# Antibody Variants Against a Pseudomonas ABM Domain-Containing Protein

Target, an ABM domain-containing protein from Pseudomonas: MRSSDPCTPFSQFVEFVVDPLHVQDLVTALIARVERFTCLCPGFISAQVHVSEAGDRVLMQLSWPSRQYSELAIERSQTAEPDLLHLARQHHASALLFSTFNAVAQVCAVPAVEGRGQ

Starting antibody Fv, with heavy and light chains each numbered sequentially: VH: QVQLQESGPGLVKPSQTLSLTCSFSGFSLSTPRDWLGWIRQPSGKGLEWLAHINFRDFTLYNPSLKSRLTISKDTSKNQVSLKITSVTAADTAVYFCAHLDNLVFAFLYWGQGTLVTVSS VL: DIQMTQSTSSLSASVGDRVTITCRASQSVSILLNWYQQKPGKAVKLLIYYTNNLQSGVPSRFSGSGSGTDYTLTISSLQQEDFATYFCQQQYSNSPTFGQGTKLEIK

In silico complex, binder last:
């Protein structure tokens, strides 16, 4: 389902629990995968890759216009590239966690009253 | 308003390099939404996709032509260029610049096309 | 590469007719199928994206359907301005490919 109004992003979060010795290689691999494959998927908005302060978790956030776009991307990736589970195994991750969220608000340092005050 | 305008040499001799430029306006190739590519059409024939390039200079090429193609962009000039090396008569076609919109996931805006003839 | 086949290269019809143009993919394209209209002297025009979504400014007499490998474009009541060549195109793979086109001619 896709809104015709301003985008209400749908967020995927993919979290890897991984030994700090493997984190840099995993981050490099995730960025390459996004740049070569994920950004070619329908409706792709953005990706952010984060490393925990303890250096033992990598969190990738992917943003889409709706759930339907993310589902098309998953279906498309099954035929073209190694899946994220393979990547987790290749980098010795002890866990791979998926979650999804609807973005319902964004608050900035500058008050957003004009964009929200209906 | 998105506008695309192709320019090219009109006539190219066999074995030479064909160079095409697309000037664009109405978007800036600064986000994942906007891609530019090249599609060609030989006279009386179908459409053949050649290449496209995104905001981070990732390029994709038609596999059957990849060894002969180079796409590049100059965002300061709002231009995307295509080179085709070692041309033959089979490269005679109308060449279109086309905007791939990642939300629509289709070639949404097209230039008018420029004819390139490969002839001695 | 995914080959797109439009089995009819030319189709004759009269104003007011219901016209259906078919497109078959060599493998599933998972609804990532677009339709374009080409007229001499005009820019190529996107008609339909994601199989059945009508592009802004395209008349409602145009519709699309299909899934997997088999897709159709339908014009419910043909108008004079609809005589053109129609192409299907898959965007499922990283190498987009087009059907060879169906030229719709006045009878």
């Amino acid at each position: 389902m896709r809104s015709s109004d301003p985008c209400t992003p749908f967020s995927q979060f993919v979290e890897f629990v991984v030994d700090p010795l493997h984190v840099q290689d995993l981050v490099t691999a995730l960025i390459a995968r996004v740049e070569r494959f994920t950004c070619l998927c329908p409706g792709f908005i953005s990706a952010q890759v984060h490393v925990s302060e303890a250096g033992d978790r990598v969190l990738m956030q992917l943003s889409w216009p709706s759930r339907q776009y993310s589902e098309l991307a998953i279906e498309r990736s099954q035929t073209a590239e190694p899946d994220l589970l393979h990547l987790a195994r290749q980098h010795h991750a002890s866990a791979l966690l998926f979650s999804t969220f609807n973005a319902v608000a964004q608050v900035c340092a500058v008050p957003a009253v004009e964009g929200r005050g209906q | 308003q998105v506008q695309l305008q192709e320019s090219g040499p009109g006539l190219v001799k066999p074995s030479q390099t064909l160079s095409l430029t697309c000037s664009f306006s109405g978007f800036s190739l600064s986000t994942p939404r906007d891609w530019l590519g090249w599609i060609r059409q030989p006279s009386g024939k179908g459409l053949e996709w050649l290449a496209h390039i995104n905001f981070r200079d990732f390029t994709l090429y038609n596999p059957s032509l990849k060894s002969r193609l180079t796409i590049s962009k100059d965002t300061s000039k709002n231009q995307v260029s295509l080179k085709i090396t070692s041309v033959t008569a089979a490269d005679t076609a109308v060449y279109f610049c086309a905007h791939l919109d990642n939300l629509v996931f289709a070639f949404l805006y097209w230039g008018q096309g420029t004819l390139v003839t490969v002839s001695s | 590469d995914i080959q797109m086949t439009q089995s009819t290269s030319s189709l004759s019809a009269s104003v007011g007719d219901r016209v259906t143009i078919t497109c078959r993919a060599s493998q599933s394209v998972s609804i990532l199928l677009n339709w374009y209209q080409q007229k001499p002297g005009k820019a190529v025009k996107l008609l339909i994206y994601y199989t059945n979504n009508l592009q802004s400014g395209v008349p409602s007499r145009f519709s699309g359907s299909g899934s997997g490998t088999d897709y159709t474009l339908t014009i419910s009541s043909l108008q004079q301005e609809d005589f053109a060549t129609y192409f299907c195109q898959q965007q499922y793979s990283n190498s987009p490919t087009f059907g060879q086109g169906t030229k719709l001619e006045i009878k």

All structures and binding effects described here were computed rather than measured, so however plausible, they remain predictions.

## 1. Heavy L103M

Heavy L103M, in CDR-H3, was expected to reduce affinity relative to the starting design. The leucine had rested against target Pro65 and Tyr69, with its backbone hydrogen-bonded to the tyrosine. Methionine could not be placed reliably, which left the cause unclear. The start remained the running best.

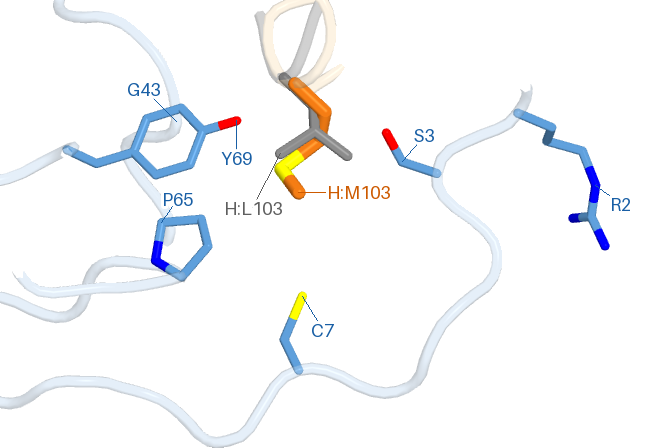
Heavy L103M near target Pro65 and Tyr69, with the old side chain in gray, the new one in orange and target residues in blue. Dashes in these pictures mark polar contacts in a single prediction; only those that persist from model to model count as bonds in the text.

## 2. Light Y92W

Light Y92W, in CDR-L3, left computed binding about the same. Like tyrosine, tryptophan lay against target Arg76 and hydrogen-bonded to it through the backbone. The larger ring also reached target Glu75, but light Ser93 lost its backbone hydrogen bond to target Arg76. Gain and loss may have cancelled, and the variant was set aside.

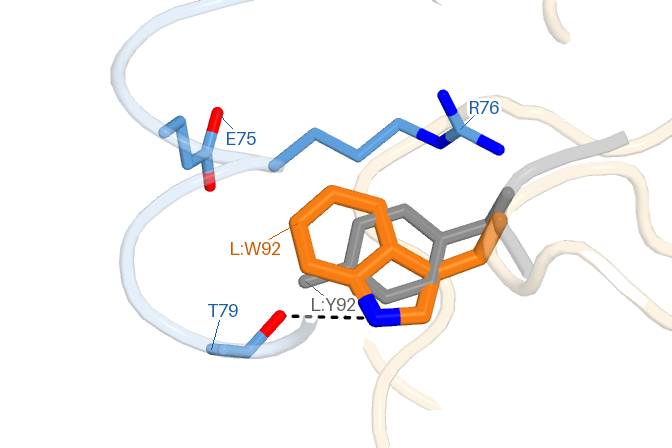
Light Y92W beside target Glu75, Arg76 and Thr79.

## 3. Heavy F105W

The predicted effect of heavy F105W, in CDR-H3, was negative. Phenylalanine had fitted against target Leu40, Cys41 and Pro42, a largely nonpolar patch. The tryptophan's position was uncertain, so crowding by its larger ring was only a possible explanation. Phenylalanine stayed.

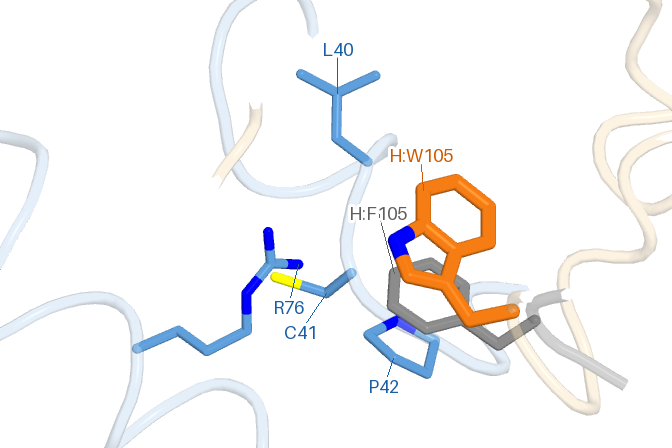
Heavy F105W with target Leu40, Cys41, Pro42 and Arg76.

## 4. Heavy F58K and light Y92W

Together, heavy F58K and light Y92W were expected to enhance affinity. In CDR-H2, heavy Phe58 had leaned on target Glu35. Lysine instead hydrogen-bonded to that residue's backbone and contacted target Leu40, roles suited to an amine on a long hydrocarbon stem. Light Trp92 again added contact with target Glu75. Elsewhere, heavy Pro32 left target Phe44, and heavy Arg56 lost its salt bridge to target Glu35.

Because light Y92W alone had been neutral, the gain probably came from the lysine or from the combination. This variant became the running best, carrying both mutations forward.

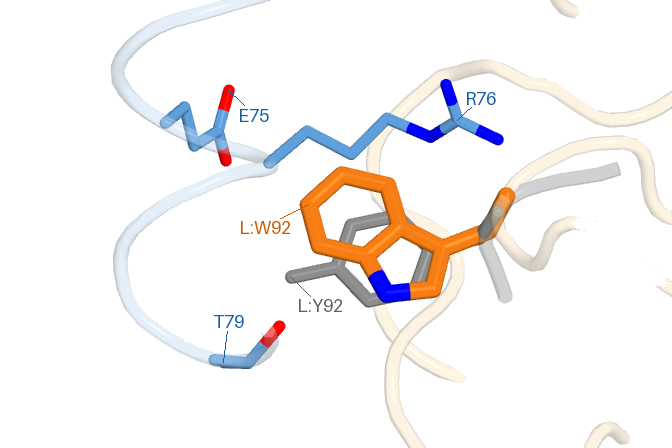
Light Y92W with target Glu75, Arg76 and Thr79.

## 5. Light S93T

With light S93T, in CDR-L3, the modelled interaction was essentially unchanged. Serine had only grazed target Arg76, whereas threonine hydrogen-bonded to it. That bond used the binder's backbone, and the added methyl group apparently offered little. Serine was retained.

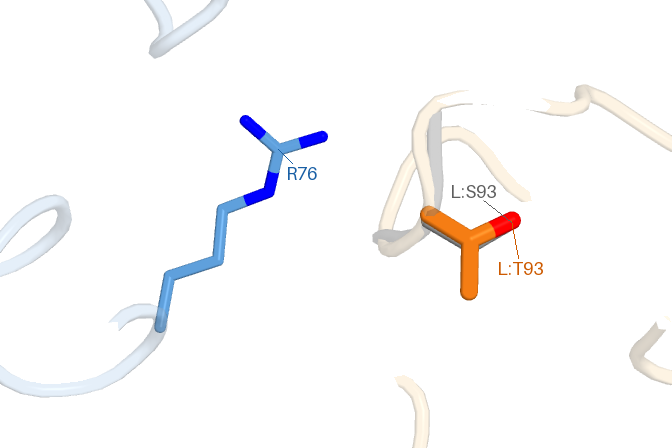
Light S93T next to target Arg76.

## 6. Heavy K58D

Computed binding went down with heavy K58D. Lysine's hydrogen bond to the target Glu35 backbone and its contact with target Leu40 disappeared, and aspartate merely brushed target Cys39. A short, negative side chain probably lacked the reach and was unwelcome near a glutamate. Light Ile31 gained contact with target Leu72, but this did not compensate, and lysine stayed.

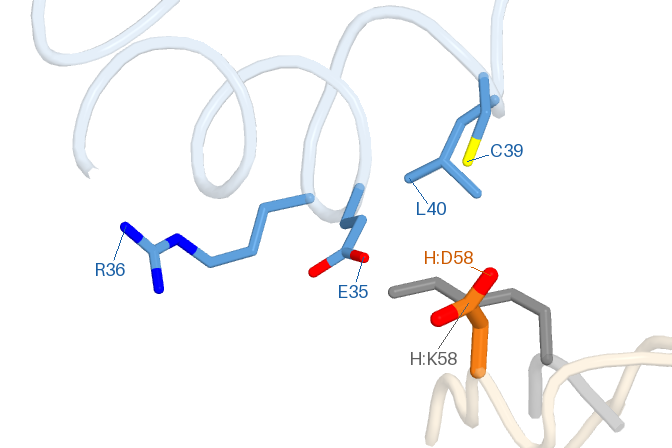
Heavy K58D among target Glu35, Arg36, Cys39 and Leu40.

## 7. Heavy N102K

Heavy N102K, in CDR-H3, was expected to hurt severely. Asparagine had sat closely along a target loop, hydrogen-bonding to the backbone of Cys41, touching Pro42 and pairing backbone to backbone with Gly43. No dependable placement emerged for lysine. A compact polar residue may suit this loop better, and asparagine was kept.

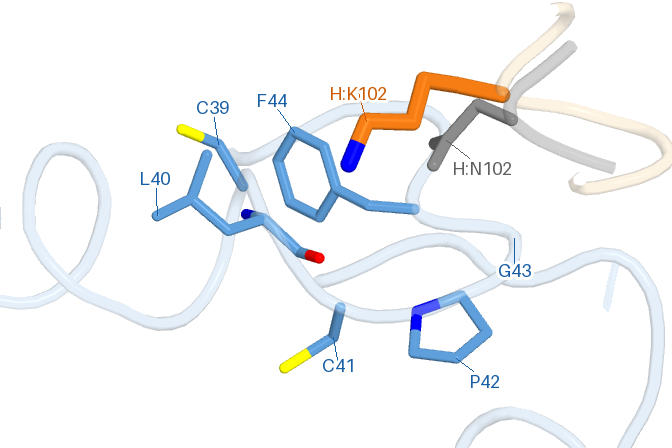
Heavy N102K along target residues Cys39 to Phe44.

## 8. Heavy R56S

The predicted effect of heavy R56S, in CDR-H2, was neutral. Having lost its salt bridge in variant 4, arginine had no persistent target contact, and serine made none either. There was apparently little to lose in this background, and the running best kept arginine.

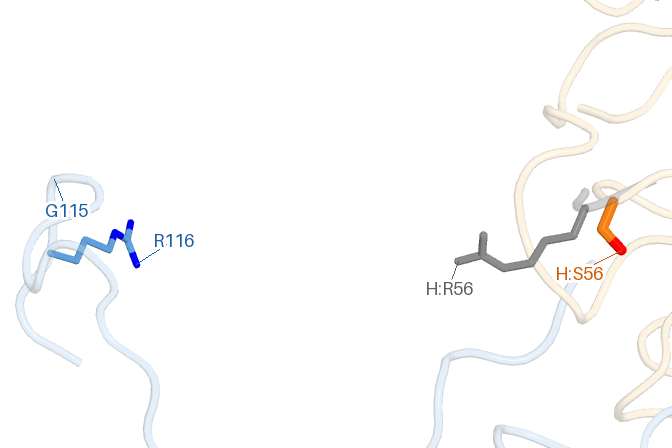
Heavy R56S with target Gly115 and Arg116.

## 9. Heavy D34N

The modelled interaction got stronger with heavy D34N, in CDR-H1. Aspartate had formed a salt bridge with target Arg2, while the uncharged asparagine had no lasting target contact, so the local change did not explain the gain.

Elsewhere, heavy Pro32 met target Ile45, heavy Arg56 regained its salt bridge to target Glu35, and heavy Asn102 shifted a hydrogen bond from the backbone of target Cys41 to that of Gly43. Heavy Lys58 lost its bond to the target Glu35 backbone. Removing the charge may have let neighbouring loops settle differently. The mutation joined the running best.

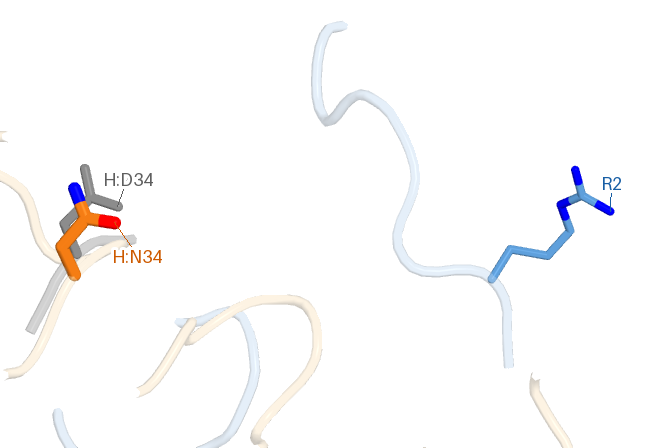
Heavy D34N near target Arg2.

## 10. Light L32W

Light L32W, in CDR-L1, was expected to reduce affinity sharply. Leucine had made nonpolar contact with target Pro42 and Leu72, spanning a loop and a helix. Tryptophan could not be positioned with confidence, possibly because that space was too tight for its rigid rings. Leucine remained.

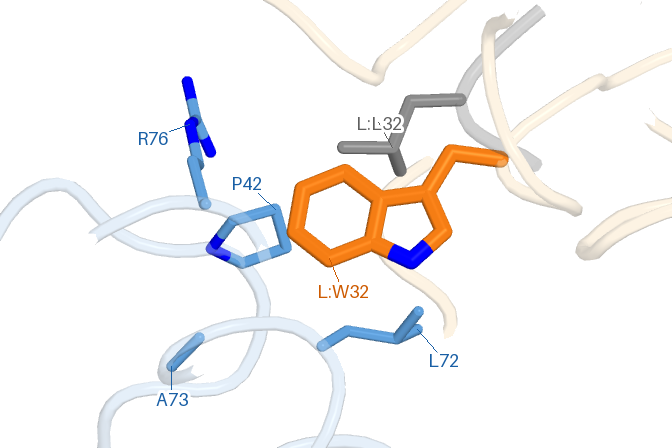
Light L32W with target Pro42, Leu72, Ala73 and Arg76.

## 11. Heavy N54L

Computed binding went up with heavy N54L, in CDR-H2. Asparagine had skimmed target Cys39 and Leu40, and leucine only skimmed the latter, so direct contact explained little.

Nearby, however, heavy Lys58 recovered its hydrogen bond to the target Glu35 backbone, formed a salt bridge with that glutamate and settled against target Cys39. An indirect improvement of this loop may have outweighed the losses: heavy Pro32 left target Ile45, and heavy Asn102 gave up its contact with target Pro42 and its recently gained bond to Gly43. This variant became the running best.

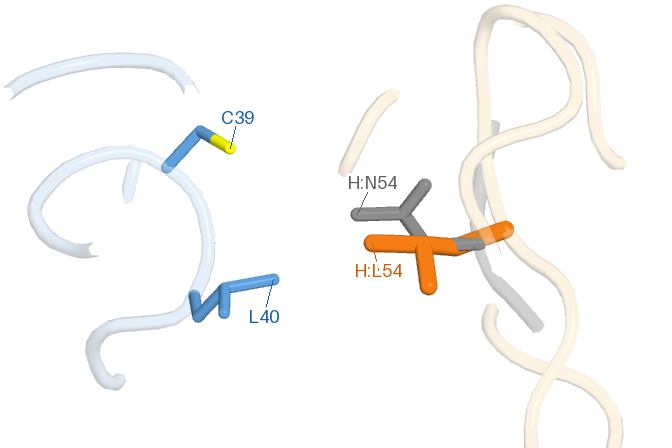
Heavy N54L beside target Cys39 and Leu40.

## 12. Heavy L103M

In the new background, heavy L103M left computed binding roughly level. Methionine reproduced leucine's contact with target Pro65 and its backbone hydrogen bond to target Tyr69. The contrast with variant 1 suggested that tolerance depended on the surrounding interface. Leucine was kept.

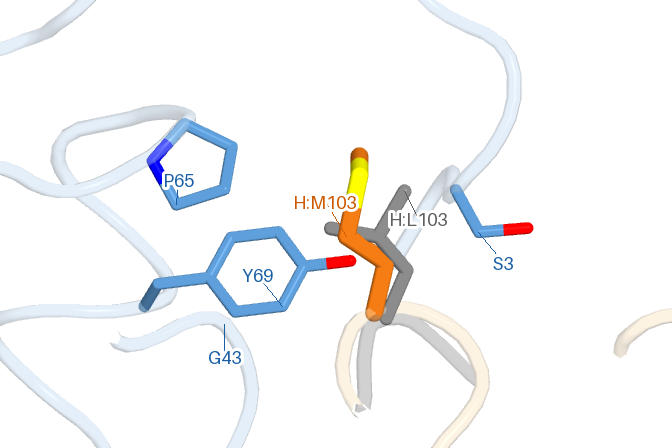
Heavy L103M with target Ser3, Gly43, Pro65 and Tyr69.

## 13. Light I31M and light W92Y

Combining light I31M and light W92Y made the modelled interaction much weaker. In CDR-L1, isoleucine had touched target Met1 and Leu72, but methionine held neither. Tyrosine kept the backbone hydrogen bond to target Arg76 and added one to Thr79, yet lacked tryptophan's packing against target Glu75 and Arg76. Light Leu32 also lost target Pro42.

Reduced packing across the light chain was the likely cause, though neither mutation could be blamed alone. Both were dropped.

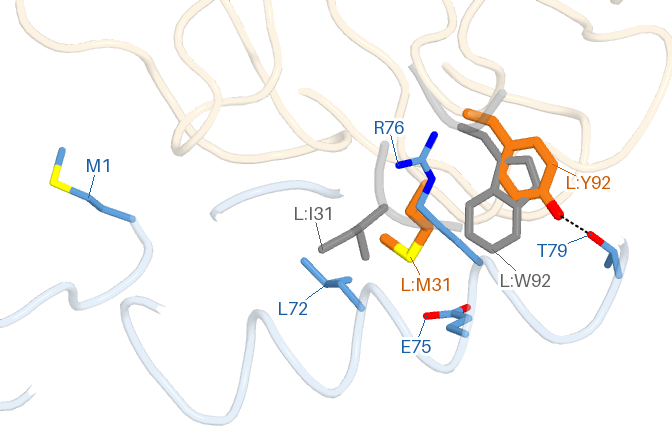
Light W92Y and light I31M with target Met1, Leu72, Glu75, Arg76 and Thr79.

## 14. Heavy N102K

Heavy N102K was again expected to hurt, though less than in variant 7. Lysine preserved the backbone pairing with target Gly43 and hydrogen-bonded to the backbones of target Cys39 and Cys41. It lost asparagine's packing against target Gly43 and its bond to the Phe44 backbone. Heavy Pro32 also left target Phe44, while light Asn94 reached target Leu40. The new bonds apparently could not replace the shorter residue's fit, and asparagine stayed.

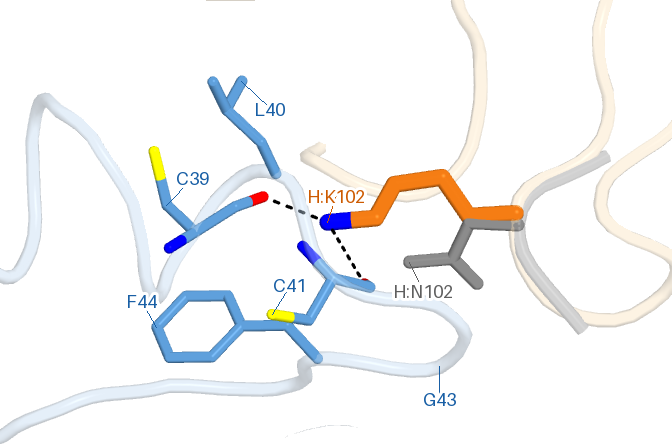
Heavy N102K near target Cys39, Cys41, Gly43 and Phe44.

## 15. Heavy W35M and heavy L103T

The predicted effect of heavy W35M with heavy L103T was negative. In CDR-H1, methionine failed to maintain tryptophan's contact with target Leu40. The smaller threonine retained the backbone hydrogen bond to target Tyr69 but lost Pro65. Light Asn53 also lost its bond to the target Met1 backbone, while light Asn94 gained target Leu40. Either loss of nonpolar packing could have contributed, and neither mutation was kept.

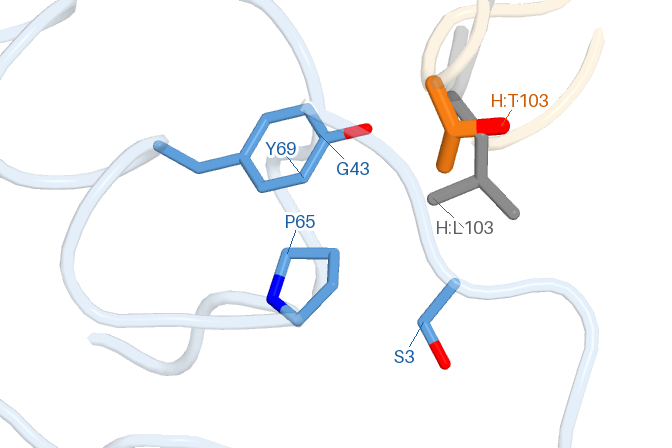
Heavy L103T beside target Pro65 and Tyr69.

## 16. Light I31V and light N94E

Light I31V with light N94E was expected to make little difference to affinity. The shorter valine held target Leu72 but lost Met1. In CDR-L3, glutamate exchanged asparagine's hydrogen bond to target Arg76 for contact with target Leu40, forming no salt bridge despite its charge. The effects may have been small or offsetting, and the running best stood.

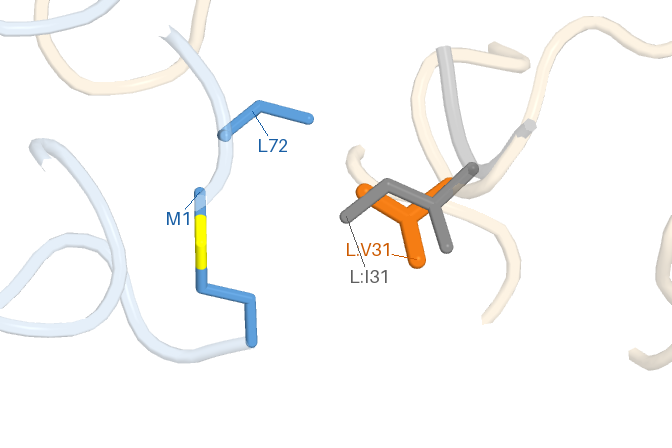
Light I31V near target Met1 and Leu72.

## The overall best and what the target favors

Variant 11 was the overall best, carrying heavy D34N, N54L and F58K with light Y92W. Its interface was confidently modelled, and its computed binding was far stronger than the start's.

Final sequence: VH: QVQLQESGPGLVKPSQTLSLTCSFSGFSLSTPRNWLGWIRQPSGKGLEWLAHILFRDKTLYNPSLKSRLTISKDTSKNQVSLKITSVTAADTAVYFCAHLDNLVFAFLYWGQGTLVTVSS VL: DIQMTQSTSSLSASVGDRVTITCRASQSVSILLNWYQQKPGKAVKLLIYYTNNLQSGVPSRFSGSGSGTDYTLTISSLQQEDFATYFCQQQWSNSPTFGQGTKLEIK

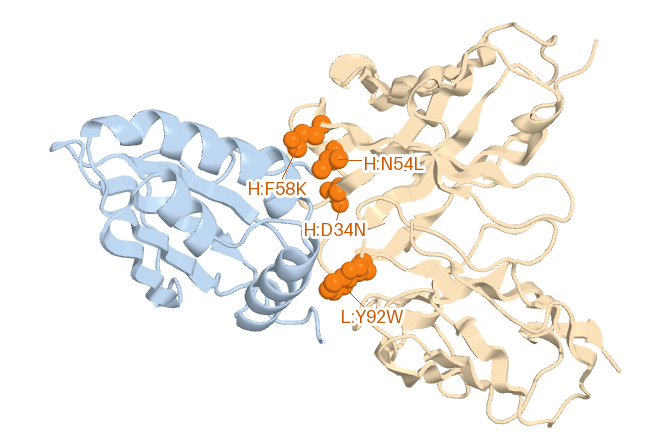
The whole final complex, with the target in pale blue, the binder in pale orange and side chains that differ from the start as orange spheres.

The predictions favor a close CDR-H3 fit along the target loop from Cys41 to Phe44, with compact, polar heavy Asn102 and aromatic heavy Phe105. Nonpolar side chains surround this site: heavy Trp35 and Leu60 on target Leu40, heavy Leu103 on target Pro65, and light Ile31 and Leu32 on target Leu72. Light Trp92 covers target Glu75 and Arg76, although it brought no gain alone. Near target Glu35, heavy position 58 favors a long, positive side chain. Uncharged heavy Asn34 and nonpolar heavy Leu54 appear to help indirectly.

The predictions disfavor tryptophan at light 32 or heavy 105, lysine at heavy 102, aspartate at heavy 58, and paired changes that strip nonpolar packing from several positions. Extra hydrogen bonds alone were no assurance of better computed binding.